How can a small helical protein grip a surface that mixes oily side chains, which favor burial, with acidic and polar groups, which need partners when they lose their water? That is the problem posed by this patch of loops and strands on a Rieske domain-containing protein from Bacteroidota.

Target sequence, possibly one domain of the protein: MNKNSHLILFIILLNLCCNKDEFNFPDTNVNFFIYPNNPSSEGLHFPGGTLNIEGGVNGIIIFHDYLDNYIAYDRACTNNPLLSCEQVNLDTESVNILKCNCCPSNYLIFDGSVVNGPAQNSLKRYNTSFDGIVLRIFN

Starting design, a 67-residue minibinder with two helices: SEEEKEEIIMRIETLMDIIKDLAKLVAKIKKENPDGSEKTRRKIRRIRRIIRRLIRLVTPLIRKLFQ

All structures and effects here come from computation, not from experiment. Each round edits the incumbent, the best binder so far, and is judged against it.

## Round 1

Q: What happens when K43I and R46M remove positive charge from helix 2?

A: The pair is predicted to be severely damaging. Binder Lys43 had hydrogen-bonded to the backbone of target Val115, while binder Arg46 lay against target Ser113. Isoleucine's side chain cannot donate that bond, a possible cause, but the variant has no reliable pose to inspect.

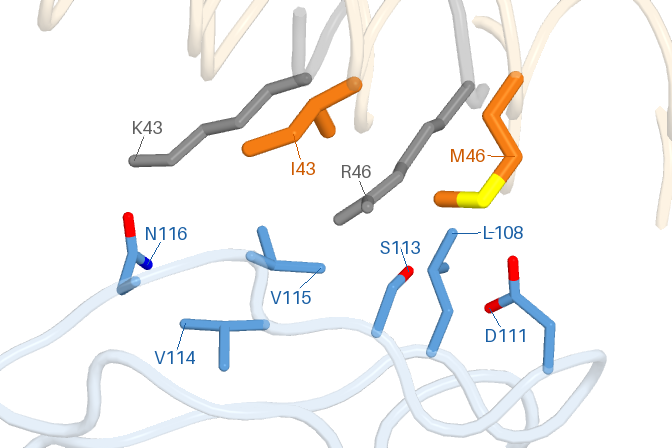
R46M and K43I, with old side chains gray, new ones orange and target residues, including Ser113 and Val115, blue. The close-ups each come from a single predicted structure, whose polar contacts are dashed; the text goes by what most predictions agree on, which may be fewer bonds.

## Round 2

Q: Do the conservative edits L25M, I50L and L57M matter?

A: Together they are predicted to be damaging. Binder Met25 only grazes target Val115, and binder Met57 trades target Tyr66 for Asp65. Binder Leu50 adds target Leu108 and binder Arg11 gains a salt bridge to target Asp68, so the mixed contacts give no clear explanation.

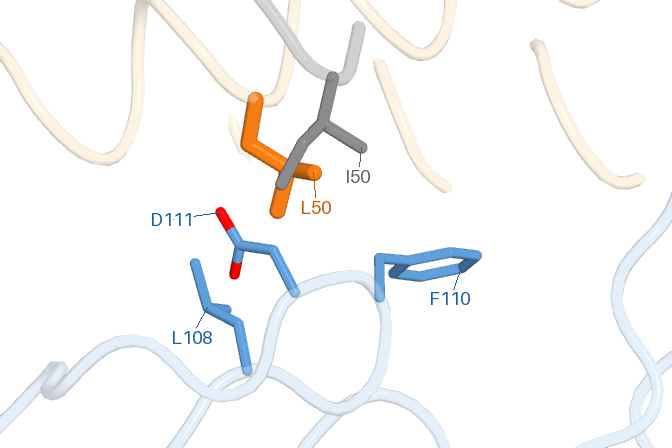
I50L beside target Leu108, Phe110 and Asp111.

## Round 3

Q: How do L22F, I50L and L57A fare?

A: They are predicted to be very damaging, and the binder cannot be placed with confidence. Its Leu22 and Ile50 had rested on target Phe110, and its Leu57 on target Tyr66 and Leu67. Adding bulk at one spot while removing it at another may spoil the fit.

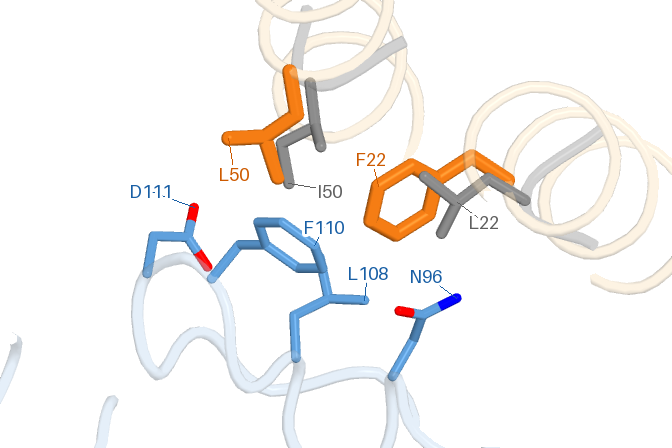
L22F and I50L near target Asn96, Leu108 and Phe110.

## Round 4

Q: What about K43A with I47H?

A: This is predicted to be strongly damaging, leaving no dependable pose. Alanine cannot make the lysine's bond to target Val115, and histidine adds polarity where binder Ile47 brushed target Leu108. Either could be responsible.

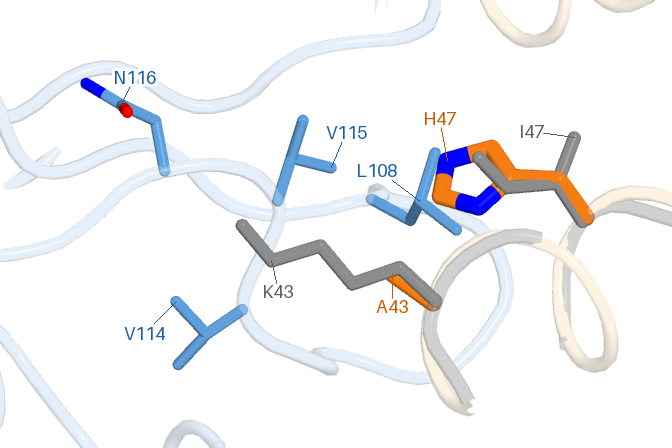
K43A and I47H, laid onto the earlier pose, near target Leu108 and Val115.

## Round 5

Q: What follows from I18N, L25F and K43I?

A: The set is predicted to be severely damaging, with the binder's placement uncertain. Its Ile18 had covered target Tyr66 and Phe110, rings that polar asparagine probably suits poorly. The other edits both alter residues that met target Val115.

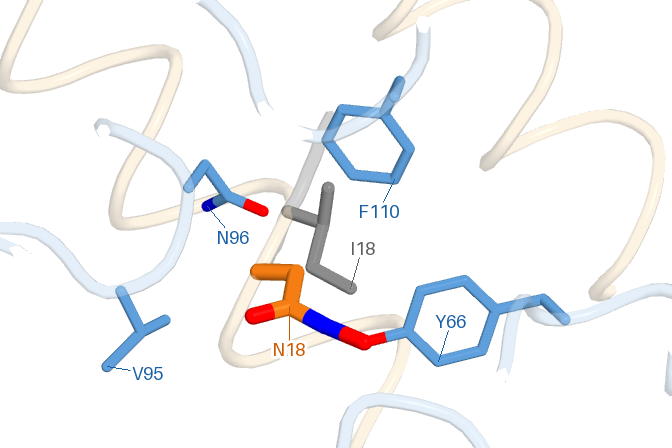
I18N with target Tyr66, Asn96 and Phe110.

## Round 6

Q: How does the binder respond to I18V and L57R?

A: The pair is predicted to be highly advantageous and gives a new incumbent. The smaller binder Val18 still meets target Tyr66 and Phe110. Binder Arg57 keeps contact with target Leu67 and adds a salt bridge to target Asp68, which binder Arg11 now also engages. Arginine's oily stem and charged tip plausibly suit this spot, though neither edit is tested alone.

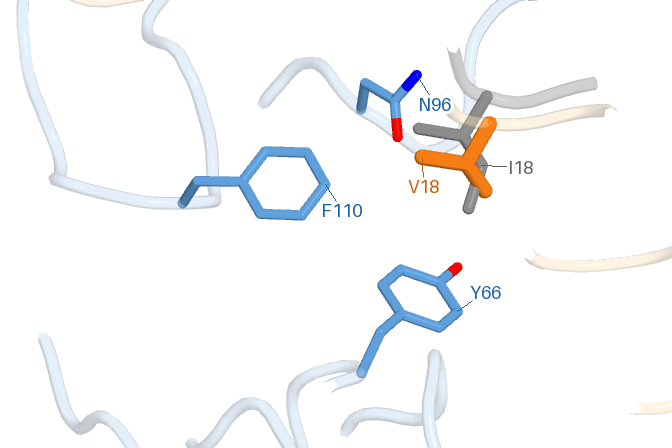
I18V beside target Tyr66, Asn96 and Phe110.

## Round 7

Q: What do E7R, I50L and R57F bring?

A: They are predicted to be strongly damaging. Binder Phe57 still touches target Leu67 but cannot pair with Asp68, and binder Leu50 keeps target Phe110 while losing Leu108. Binder position 7 stays out of steady contact, so the missing salt bridge is a likelier contributor.

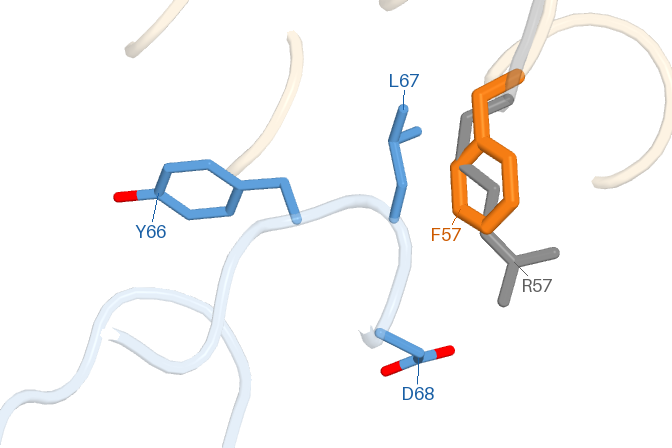
R57F with target Tyr66, Leu67 and Asp68.

## Round 8

Q: What is the effect of L15I, L25I and I55T?

A: The set is predicted to be advantageous and is carried forward. Binder Ile15 stays on target Tyr66, binder position 25 moves from target Val115 to Ile97, and position 55 makes no lasting contact. New hydrogen bonds link the binder's Val18 backbone to target Asn96 and its Asp21 to target Ser94, suggesting that helix 1 sits better against this loop.

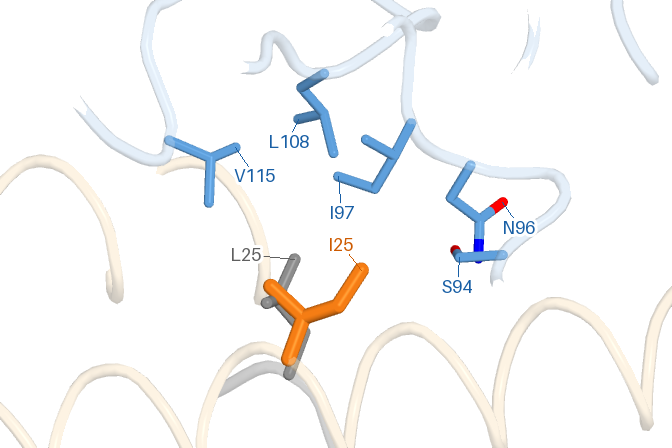
L25I among target Ser94, Asn96, Ile97 and Val115.

## Round 9

Q: Where do T14I, I15A, D21G and I47V lead?

A: They are predicted to be very damaging, and no trustworthy pose emerges. Binder positions 14 and 47 had only marginal contacts. However, glycine removes the side chain bonded to target Ser94 and Asn96 and may loosen the helix, while alanine offers target Tyr66 less surface.

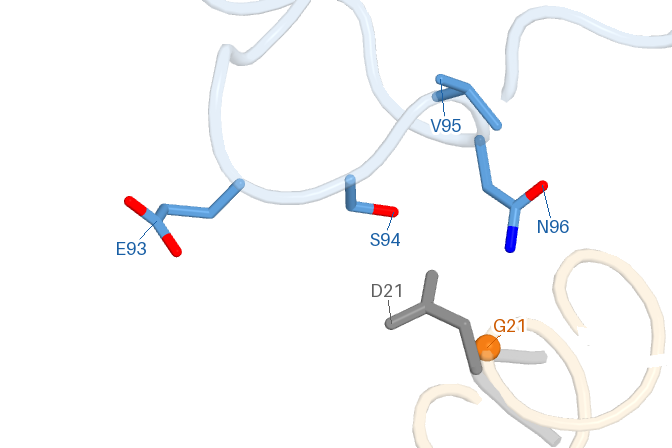
D21G facing target Glu93, Ser94, Val95 and Asn96.

## Round 10

Q: Suppose I15F, D21L, L22Y and I25Y add bulk to helix 1?

A: The result is predicted to be severely damaging. Binder Leu21 touches target Asn96 without aspartate's hydrogen bonds, binder Phe15 scarcely reaches target Tyr66, and binder Tyr25 leaves target Ile97 for Leu108. The pose shifts, perhaps to accommodate the rings, and binder Lys43 loses its bond to target Val115.

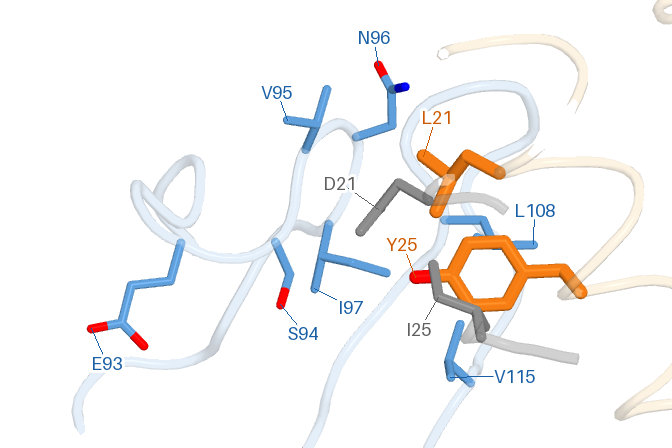
D21L and I25Y near target Ser94, Asn96, Ile97 and Leu108.

## Round 11

Q: How do L22A and R46F compare with the incumbent?

A: They are predicted to be strongly damaging. Binder Ala22 loses target Phe110 and only skims Asn96. Binder Phe46 lies against target Asp111, where arginine had formed a salt bridge, so both packing and charge pairing probably suffer.

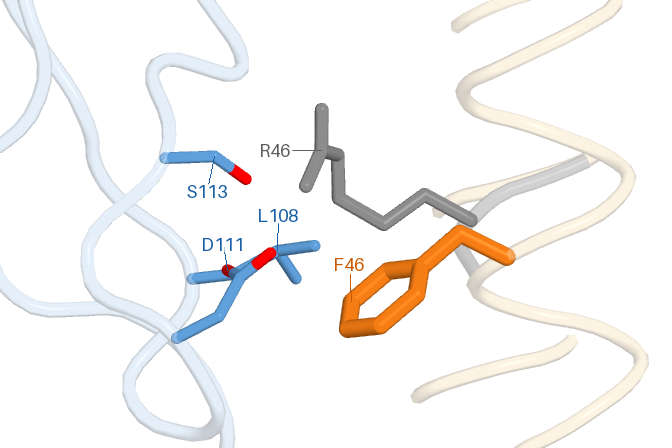
R46F beside target Leu108, Asp111 and Ser113.

## Round 12

Q: What comes of S1N, D17A, K39E and P60E?

A: These edits are predicted to be advantageous, and all join the incumbent. None of the positions steadily touches the target before or after, so contacts do not explain the gain. Adding alanine and removing proline might stabilize the helices.

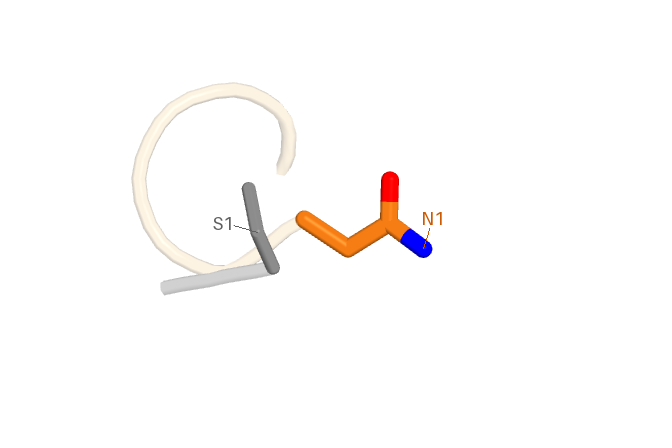
S1N, with the old binder laid onto the new pose and no target residue close enough to draw.

## Round 13

Q: What do L22E and R57Y do?

A: The pair is predicted to be very damaging. Binder Glu22 gains a hydrogen bond to target Asn96, but binder Val18 and Asp21 lose theirs to that loop. Binder Tyr57 rests on target Tyr66 and Leu67 without the salt bridge to Asp68. The new bond apparently cannot repay these losses.

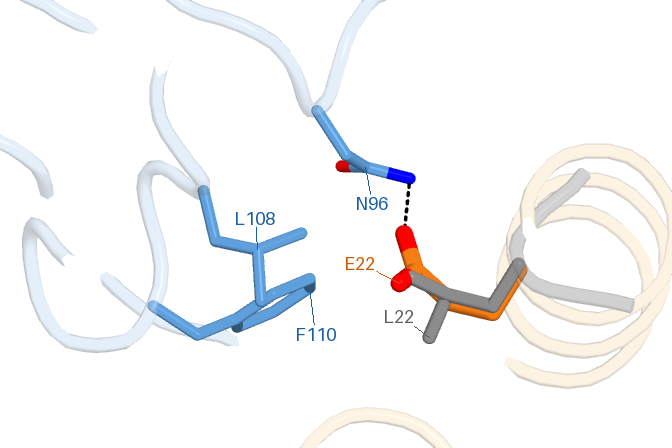
L22E with target Asn96, Leu108 and Phe110.

## Round 14

Q: And I15V, D21W and R46Y?

A: They are predicted to be tolerated, roughly neutral, and the incumbent stays. These positions lose their steady contacts, including those with target Tyr66, Ser94 and Asp111. Because the binder adopts a different pose, this says little about whether the new residues suit the original interface.

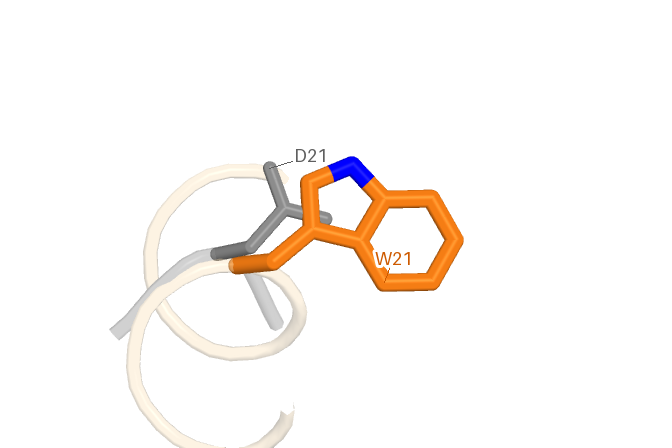
D21W, with the old binder laid onto the new pose and no target residue near enough to show.

## Round 15

Q: How do R11E, I25L and S37D turn out?

A: They are predicted to be damaging. Reversing the charge of binder Arg11 removes its salt bridge to target Asp68. Binder Leu25 only brushes target Ile97, and the hydrogen bonds to target Ser94 and Asn96 vanish. As in round 8, this hints that isoleucine helps seat the helix.

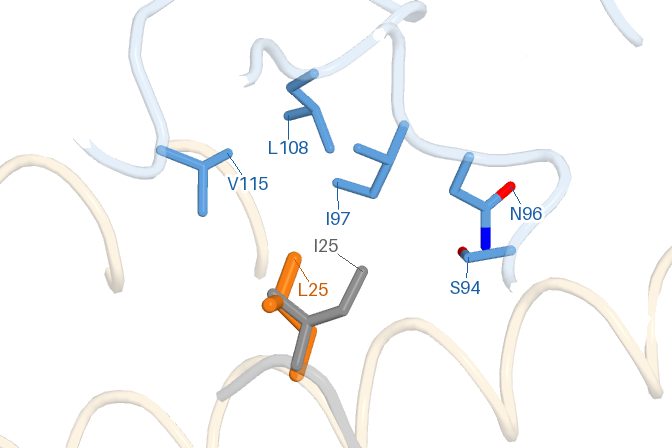
I25L among target Ser94, Asn96, Ile97 and Val115.

## Round 16

Q: What results from V18S, D21S, A23I and R57V?

A: The combination is predicted to be damaging. Both serines hydrogen-bond to target Asn96, but binder Ser18 loses target Phe110, and binder Val57 retains only target Leu67. Small polar groups seem not to compensate for lost packing and charge pairing.

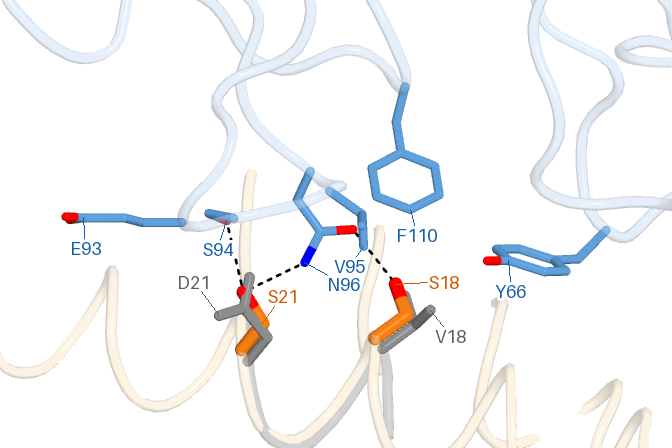
V18S and D21S near target Tyr66, Ser94, Asn96 and Phe110.

## Round 17

Q: Do I15L and I47A make a difference?

A: They are predicted to be tolerated, with essentially no change, and are not kept. Binder Leu15 meets target Tyr66 as isoleucine did, and binder position 47 still just grazes target Leu108. Binder Ile50 loses target Leu108 at no apparent cost.

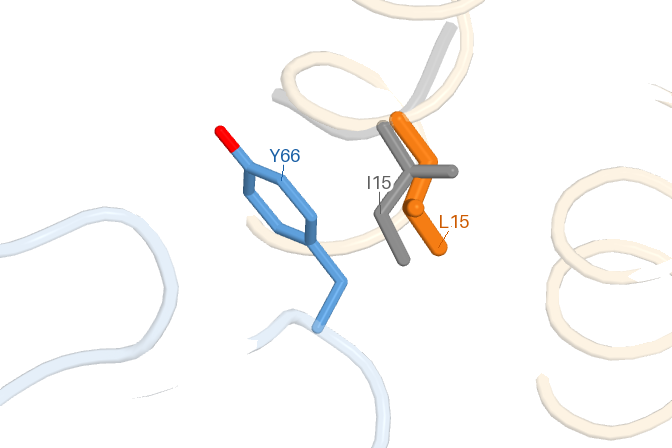
I15L beside target Tyr66.

## Round 18

Q: What happens with L22I, I29L and I50E?

A: The set is predicted to be damaging. Binder Glu50 keeps target Phe110 but loses Leu108 and sits near target Asp111, where like charges probably repel. Binder Ile22 loses target Asn96, while binder position 29 remains peripheral.

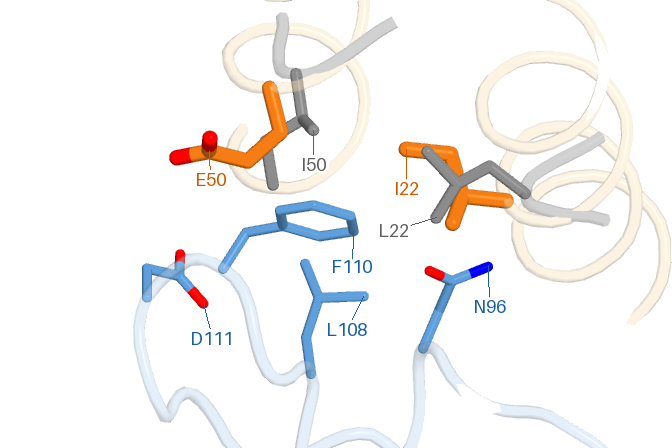
I50E and L22I with target Asn96, Phe110 and Asp111.

## What this target wants

The best design comes from round 12 and is predicted to be far better than the start, with a confidently modelled interface. It carries I18V, L57R, L15I, L25I, I55T, S1N, D17A, K39E and P60E.

Final sequence: NEEEKEEIIMRIETIMAVIKDLAKIVAKIKKENPDGSEETRRKIRRIRRIIRRLTRRVTELIRKLFQ

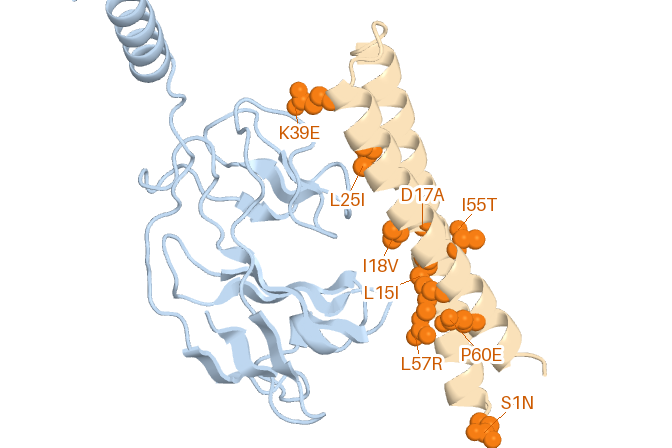
The final complex, with the target pale blue, the binder pale orange and side chains that differ from the start as orange spheres.

Since edits always come in groups, each position's role is an inference. The predictions favor a center of modest aliphatic side chains: binder Ile15 (or leucine), Val18, Leu22, Ile50 and Leu54 over target Tyr66 and Phe110, with binder Ile25 on target Ile97.

Around that center, they favor matched polar partners. Binder Arg11 and Arg57 pair with target Asp68, and binder Arg46 with target Asp111. Binder Lys43 donates a hydrogen bond to the backbone of target Val115, and binder Asp21 bonds to target Ser94 and Asn96.

They generally disfavor stripping those positive charges, crowding helix 1 with several aromatic rings, or putting polar or acidic side chains at binder positions 18, 22 and 50.